Client: How does a nanobody grip helices where greasy side chains sit among acids and amides? Covering the first pays, but burying the others without partners costs. My target is a DUF4375 domain-containing protein from an unclassified Hymenobacter.

Target sequence: MLDLQSLTDDELLNYVVDYAFQQEERLTELSVPVQTVYFISNFEAEFYNGGIQQFLTNSSGQFAKETAASFASIGASGLAALLQEAAALGPESTDEEALAKLNHELHAIYPTSAEGNVGDQLSSYLRNQPAESLPGISSPAAG

Starting nanobody: DVQLQASGGGSVQAGGSLRLSCVASQNISNFYFLGWYRQVPGSQRERVALIFREEITYAGSVEGRFTISRDNAKNSIYLQMNNLKPEDSAVYYCRAVLFGDYWGQGTQVTVSS

The predicted pose of the binder on its target:
Amino acid sequence: MLDLQSLTDDELLNYVVDYAFQQEERLTELSVPVQTVYFISNFEAEFYNGGIQQFLTNSSGQFAKETAASFASIGASGLAALLQEAAALGPESTDEEALAKLNHELHAIYPTSAEGNVGDQLSSYLRNQPAESLPGISSPAAG
Amino acid sequence: DVQLQASGGGSVQAGGSLRLSCVASQNISNFYFLGWYRQVPGSQRERVALIFREEITYAGSVEGRFTISRDNAKNSIYLQMNNLKPEDSAVYYCRAVLFGDYWGQGTQVTVSS
């Protein structure tokens, strides 16, 4: 068991990201906070490798709506709105102009928008979650 | 807020070898996008080698001669460059992605005939 208060924000986030990817085959069994980290991290990996089109056409695209909800949950409402646009286009879209425009808009504000930096928003979000929802982490708070 | 420090560049004769290193300011075990790029003045930066999740890819011009690797215990990414050619001369940059797009400052590689 890792002590939540002994972890820096970066250490906490890195730990949960690593766990989420190691448990990817069990995604639907993971807690909501871990799923949130997974969806956003998986989006980033796909997006930086091949833009929004790669995100949509790979298996990640089936979770476009959940990815949008994950950005909303951490307070990244601008990114959430763009991910909803991506979900509406869908994995089969051939609208090259819409995809290019969306890709440009995402590059302009990811990972830092007017609402803040996604990494900081995720670590803050995780610290506000119940300790039992964070795998292998305990909070001996006040105690 | 990841800082990347590239090193290991230098001058060698054609056919020689160099090993580039890139040290991250934090643990890189969860980084799923790590790469090396190079740039000749006046040209666009080109991808040389990439670790993407569990997959490794190389530019065709370096395949079989260059090897990208990582050492998570040392927070480091490496590029082993063998059988170097004059056309490999460039500034080499490491790149990492984790909630941000981070680049090293570059290290010069010069290969003379």

Consultant: It has to match each patch in shape and polarity. All structures and outcomes here are computed predictions, untested by experiment. Numbering runs sequentially along each chain, not by an antibody scheme, and the best design so far is the parent.

Client: What does asparagine in place of Tyr32, with threonine in place of Leu50, do to the interaction?

Consultant: It tightens the predicted interaction, so this design becomes the parent. In CDR1, Asn32 gives up tyrosine's packing on target Phe21, keeps hydrogen bonds to Glu44 and the Ser41 backbone, and adds one to Ser41's side chain. A small amide may suit that polar spot. Thr50, in CDR2, loses leucine's faint contact with target Asn49. Neither mutation can be credited alone.

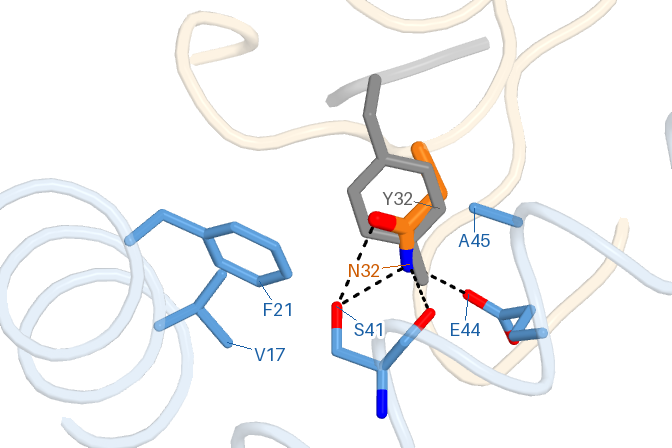
Asparagine in place of Tyr32 near target Phe21, Ser41 and Glu44, with the old side chain gray, the new orange and target residues blue. The close-ups each come from a single predicted structure, whose polar contacts are dashed; the text follows the consensus of the predictions, so the two can differ.

Client: With lysine in place of Glu55, does it hold on as well?

Consultant: No, it is predicted to hold less well. Neither side chain at this CDR2 position steadily contacts the target. Binder Asp101 stops packing on target Tyr48, but the link is unclear.

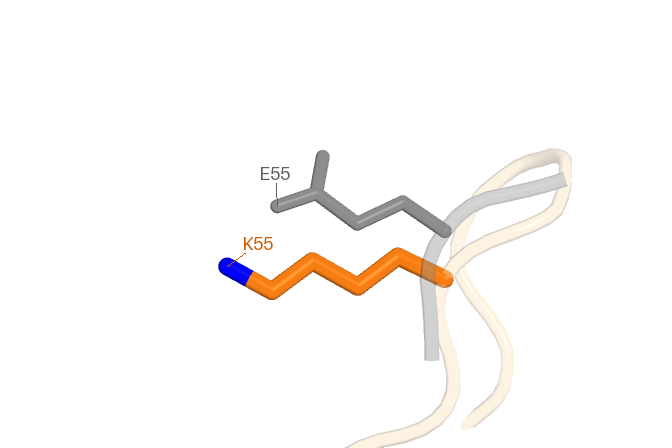
Lysine in place of Glu55, with no target residue close enough to draw.

Client: Would ordering histidine in place of Asn32, with glutamate in place of Phe99, give me a better binder?

Consultant: No, a far worse one by prediction, with no reliable placement on the target. The parent's Phe99, in CDR3, nestles among target Leu13, Val17, Ile40 and Leu122. Burying a charge there is probably costly, though histidine may also disrupt Asn32's hydrogen bonds.

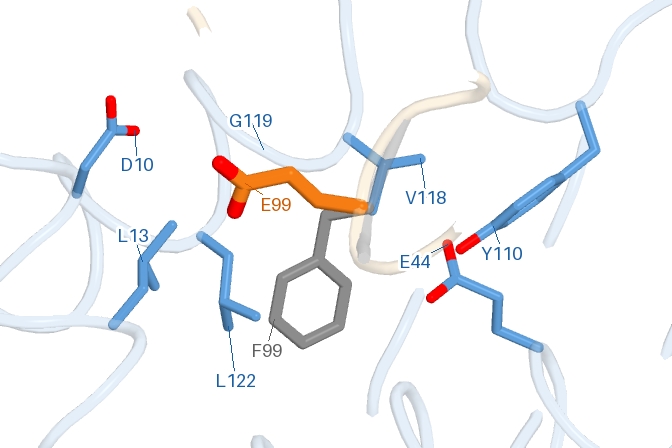
Glutamate in place of Phe99, laid onto the parent's pose near target Leu13, Glu44 and Leu122.

Client: Would tyrosine in place of Phe52 help or hurt?

Consultant: It is predicted to help, and we keep it. This CDR2 ring still lies against target Ala45 and Asn49, and now hydrogen-bonds to Glu46 and Gln54, plausibly suitable partners for its hydroxyl. Binder Phe99 also gains a backbone hydrogen bond to target Gly119.

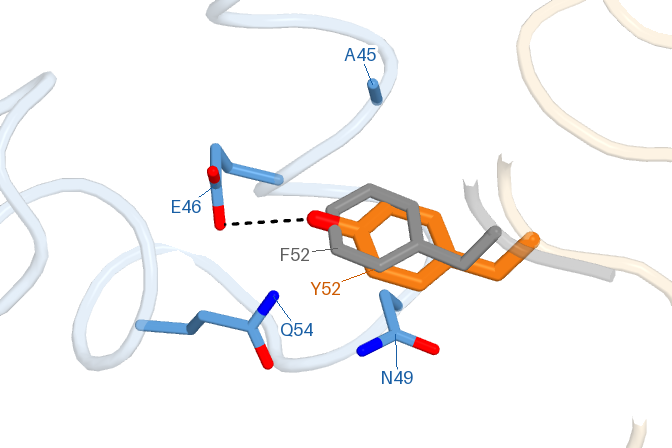
Tyrosine in place of Phe52 beside target Ala45, Glu46, Asn49 and Gln54.

Client: Weaker or stronger with phenylalanine in place of Tyr52 and tryptophan in place of Tyr102?

Consultant: Stronger in the model, making it the parent. Position 52 returns to packing alone, binder Asn32 loses its hydrogen bonds, and binder Arg53 gains a salt bridge to target Glu24. Only Trp102 separates this design from the earlier Phe52 parent, which points to it for the gain. Yet this CDR3 position makes no steady target contact, so the mechanism is unexplained.

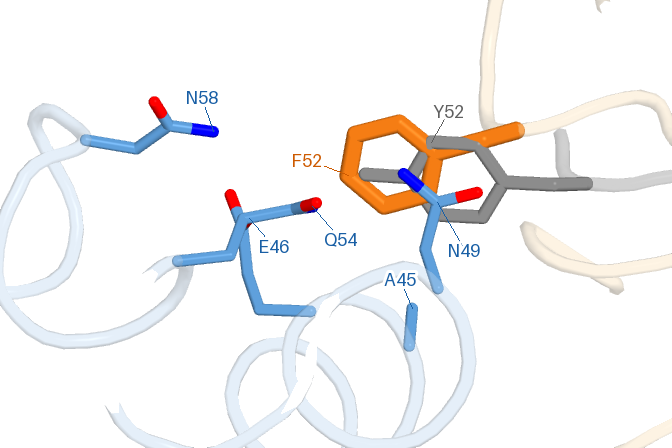
Phenylalanine in place of Tyr52 beside target Ala45, Glu46, Asn49 and Gln54.

Client: Is the version with lysine in place of Glu55 better than this parent?

Consultant: No, it is a poorer predicted binder, again without steady contact at 55. Binder Asn32 regains hydrogen bonds, but Arg53 loses target Glu24, and Gly100 loses its backbone bond to target Glu44. Adding positive charge against an acidic target is no guarantee of improvement.

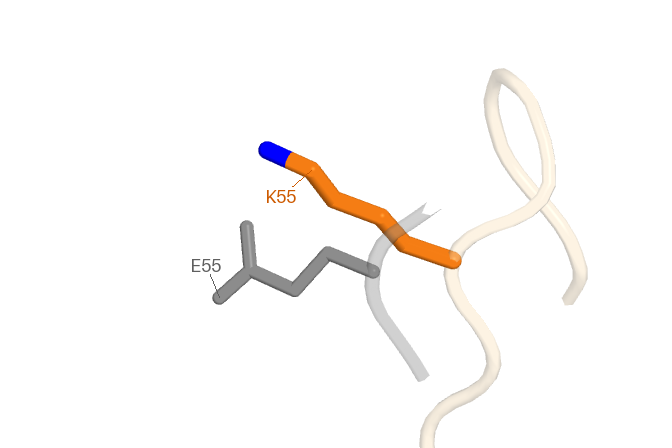
Lysine in place of Glu55, with no target residue within drawing range.

Client: What does alanine in place of Asp101 do?

Consultant: It greatly loosens the modelled interaction. Both residues pack on target Tyr48, although binder Arg53's bridge to target Glu24 disappears. Contacts hardly explain so large a drop; the aspartate may help shape CDR3.

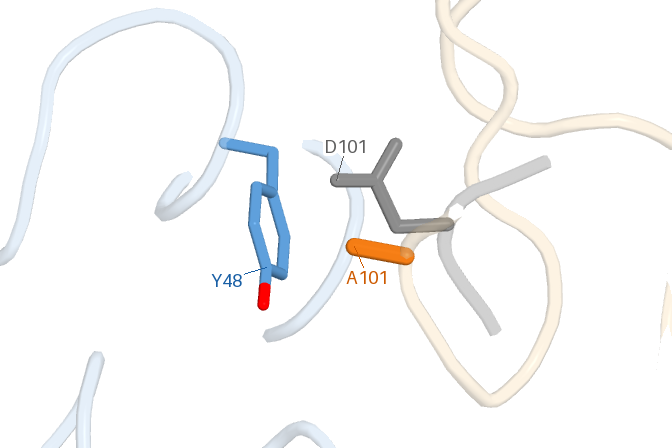
Alanine in place of Asp101 beside target Tyr48.

Client: Does it hold on as well with alanine in place of Arg95?

Consultant: No, far less well in the prediction, which finds no convincing arrangement. Arg95, at the base of CDR3, rests against target Tyr48. Cutting it to a methyl may remove bulk that supports the loop.

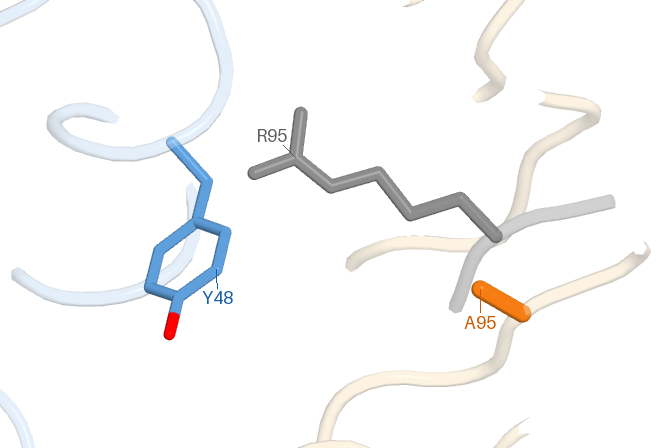
Alanine in place of Arg95 near target Tyr48.

Client: Would histidine in place of Asn30, with aspartate in place of Phe33, be a better order?

Consultant: No, expect a far worse binder. In CDR1, His30 packs on target Asn14, Val17 and Asp18 but lacks asparagine's hydrogen bonds to Asn14. Asp33 only grazes target Asn49, whereas phenylalanine leans on both it and Tyr48. The lost bonds or the added acid could be responsible.

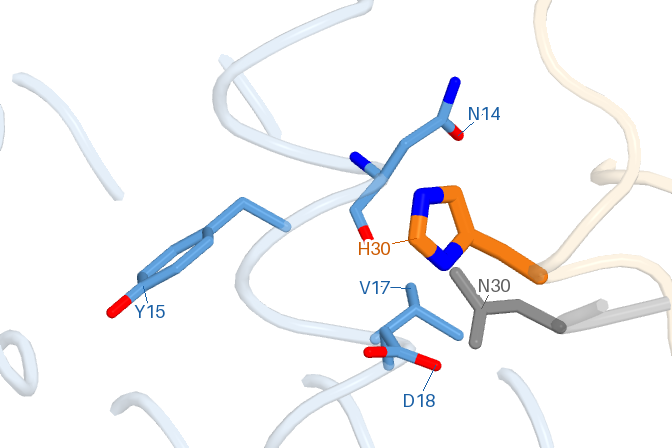
Histidine in place of Asn30 near target Asn14, Val17 and Asp18.

Client: Does glycine in place of Phe33 help or hurt?

Consultant: It helps, by prediction, and carries forward. Contact with target Tyr48 and Asn49 vanishes here, so the ring is dispensable. Binder Asn32 now packs on target Ser41 and Ala45 and hydrogen-bonds to Glu44. Extra room or backbone freedom may let CDR1 settle.

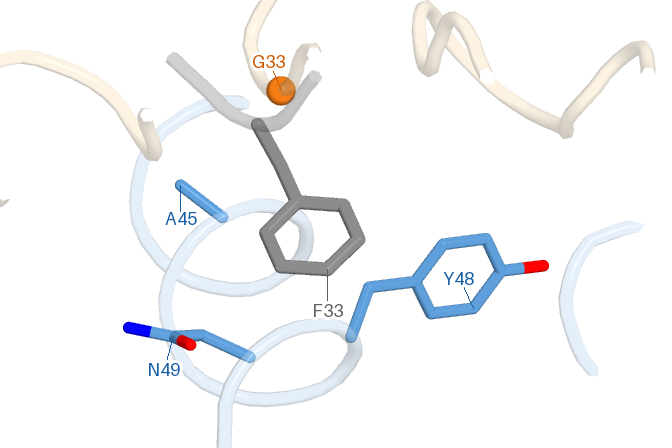
Glycine in place of Phe33 near target Ala45, Tyr48 and Asn49.

Client: Weaker or stronger with tyrosine in place of Asn32 and valine in place of Arg53?

Consultant: Much weaker as modelled, with no dependable binding position. The parent's Asn32 bonds to target Glu44, while Arg53, in CDR2, lies across target Phe21 and Ala45. Valine may be too short for that reach. Tyrosine fits in the starting design but might not here, so the cause stays open.

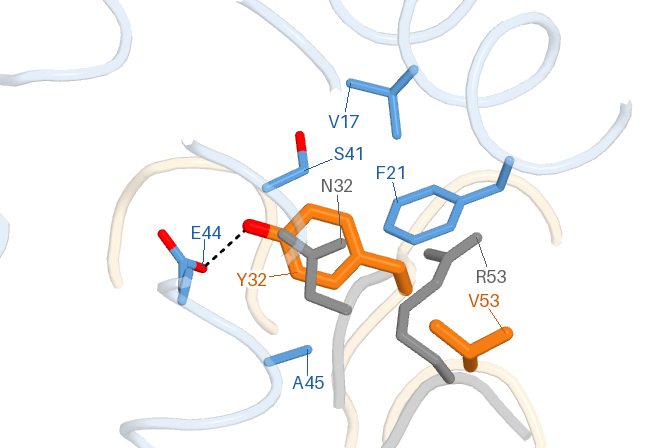
Tyrosine in place of Asn32 and valine in place of Arg53 near target Phe21, Ser41, Glu44 and Ala45.

Client: Is the design with leucine in place of Arg95 better than the parent?

Consultant: Yes, it is the better predicted binder and takes over. Arginine only brushes target Tyr48 in this parent, and leucine makes no steady contact, but binder Asp101 gains a hydrogen bond to Tyr48. Given the alanine result, I infer that position 95 needs bulk more than charge.

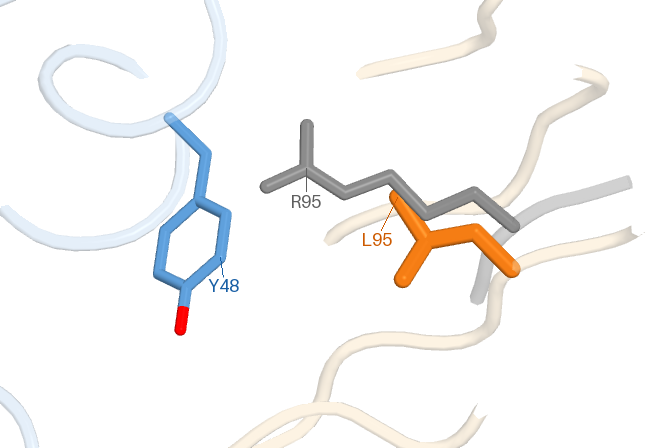
Leucine in place of Arg95 near target Tyr48.

Client: What about tryptophan in place of Arg53, with threonine in place of Phe99?

Consultant: They loosen the predicted interaction sharply, and the nanobody docks differently. Trp53 leaves target Phe21 and Ala45 for His104. Thr99 sits by target Gln53, Glu96, Leu99 and Ala100, away from phenylalanine's hydrophobic pocket. Threonine is probably too small and polar to anchor there, though tryptophan may contribute.

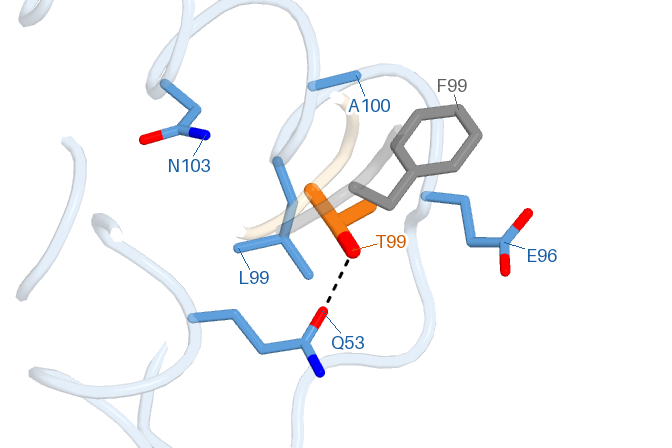
Threonine in place of Phe99, with the parent laid onto the new pose near target Gln53, Glu96 and Leu99.

Client: Does it still hold as well with proline in place of Gly100?

Consultant: No, the predicted hold is far poorer, without a trustworthy pose. Gly100's backbone, in CDR3, hydrogen-bonds to target Glu44. Proline has no amide hydrogen to donate and restricts the backbone, and either could matter.

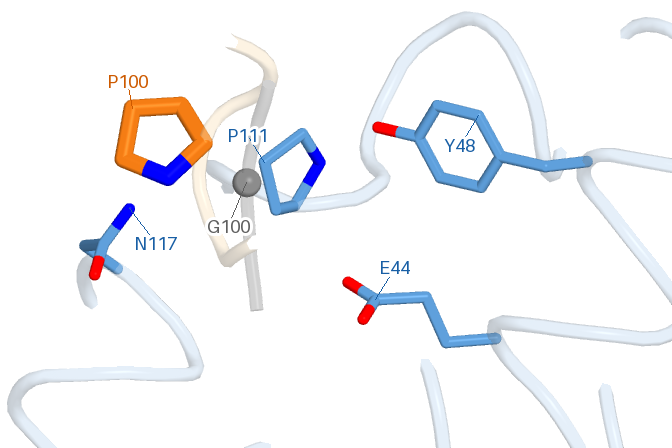
Proline in place of Gly100, laid onto the parent's pose near target Glu44, Tyr48 and Asn117.

Client: Would ordering valine in place of Gly100 get me a better binder?

Consultant: No, a far worse one in the model. Valine touches target Asn117 but loses the Glu44 bond despite having an amide hydrogen. Together with proline, that suggests this turn needs glycine's smallness or flexibility.

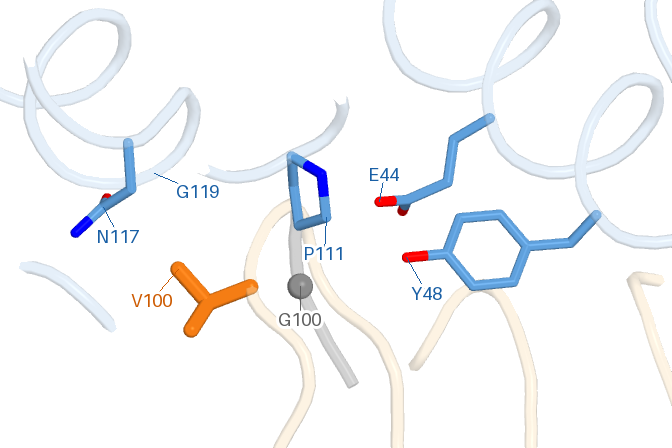
Valine in place of Gly100 near target Glu44, Pro111 and Asn117.

Client: Would leucine in place of Arg53, with phenylalanine in place of Leu98, help or hurt?

Consultant: Neither, really, by prediction, so the parent stays. Leu53 covers target Phe21 and Ala45 as arginine does, suggesting that a hydrocarbon stretch can do this job. Phe98, in CDR3, packs on target Leu13 and Asn14, where leucine makes only glancing contacts. The two effects could also cancel.

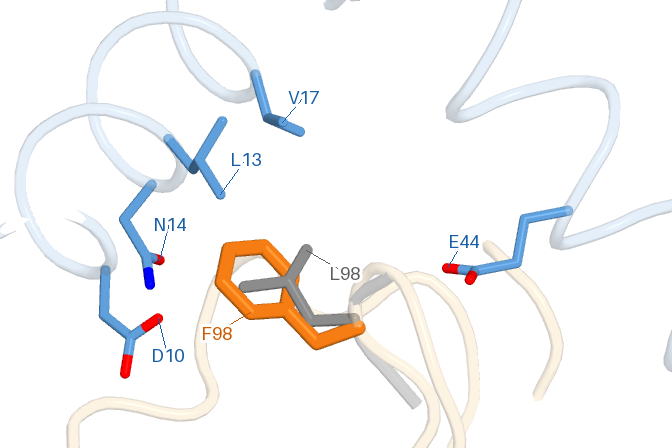
Phenylalanine in place of Leu98 near target Leu13, Asn14 and Val17.

Client: Weaker or stronger with glutamate in place of Arg53?

Consultant: Far weaker, as computed. Glu53 loses the packing on target Phe21 and Ala45, and binder Asn30 and Arg47 lose hydrogen bonds to target Asn14 and Asn49. An acid probably suits neither that nonpolar patch nor the target's nearby Glu24 and Glu46.

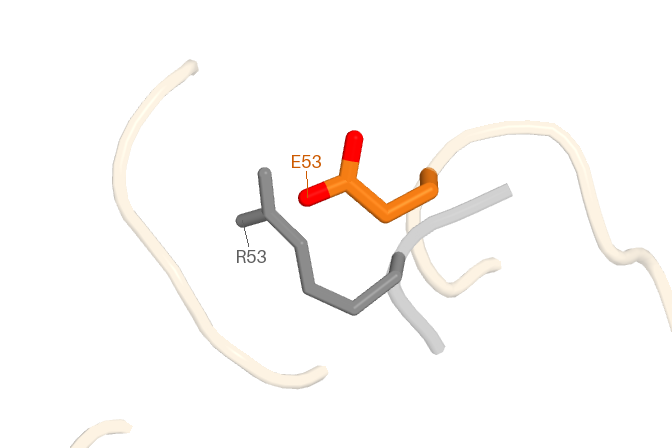
Glutamate in place of Arg53, with the parent laid onto the new pose and no target residue close enough to draw.

Client: Which design is best overall?

Consultant: The one that introduces Leu95, also carrying Asn32, Gly33, Thr50 and Trp102. It is predicted to bind far better than the start, with a confidently modelled interface.

Final sequence: DVQLQASGGGSVQAGGSLRLSCVASQNISNFNGLGWYRQVPGSQRERVATIFREEITYAGSVEGRFTISRDNAKNSIYLQMNNLKPEDSAVYYCLAVLFGDWWGQGTQVTVSS

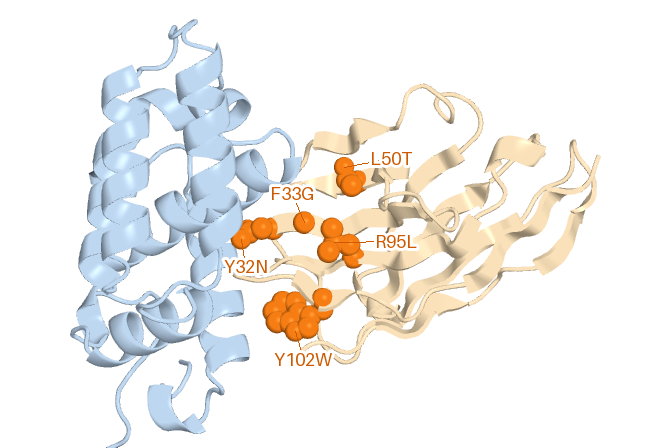
The final complex, with the target pale blue, the binder pale orange and side chains that differ from the start as orange spheres.

Client: So what does this target want?

Consultant: The predictions favor a large hydrophobic side chain, Phe99, among target Leu13, Val17, Ile40 and Leu122, followed by Gly100, with both backbones bonding to target Glu44. Small amides at binder 30 and 32 pair with target Asn14 and Glu44. Binder Val97 and Asp101 meet target Tyr48, and framework Arg47 bonds to target Asn49. An aromatic ring at 52 covers target Ala45 and Asn49, while arginine, or perhaps leucine, at 53 covers target Phe21.

They also favor Gly33, Leu95 and Trp102, none of which steadily touches the target. They argue against glutamate at 53, lysine at 55, alanine at 95 or 101, and replacing Gly100. Charged or small polar residues at 99 look risky too, though those appear only in paired mutations.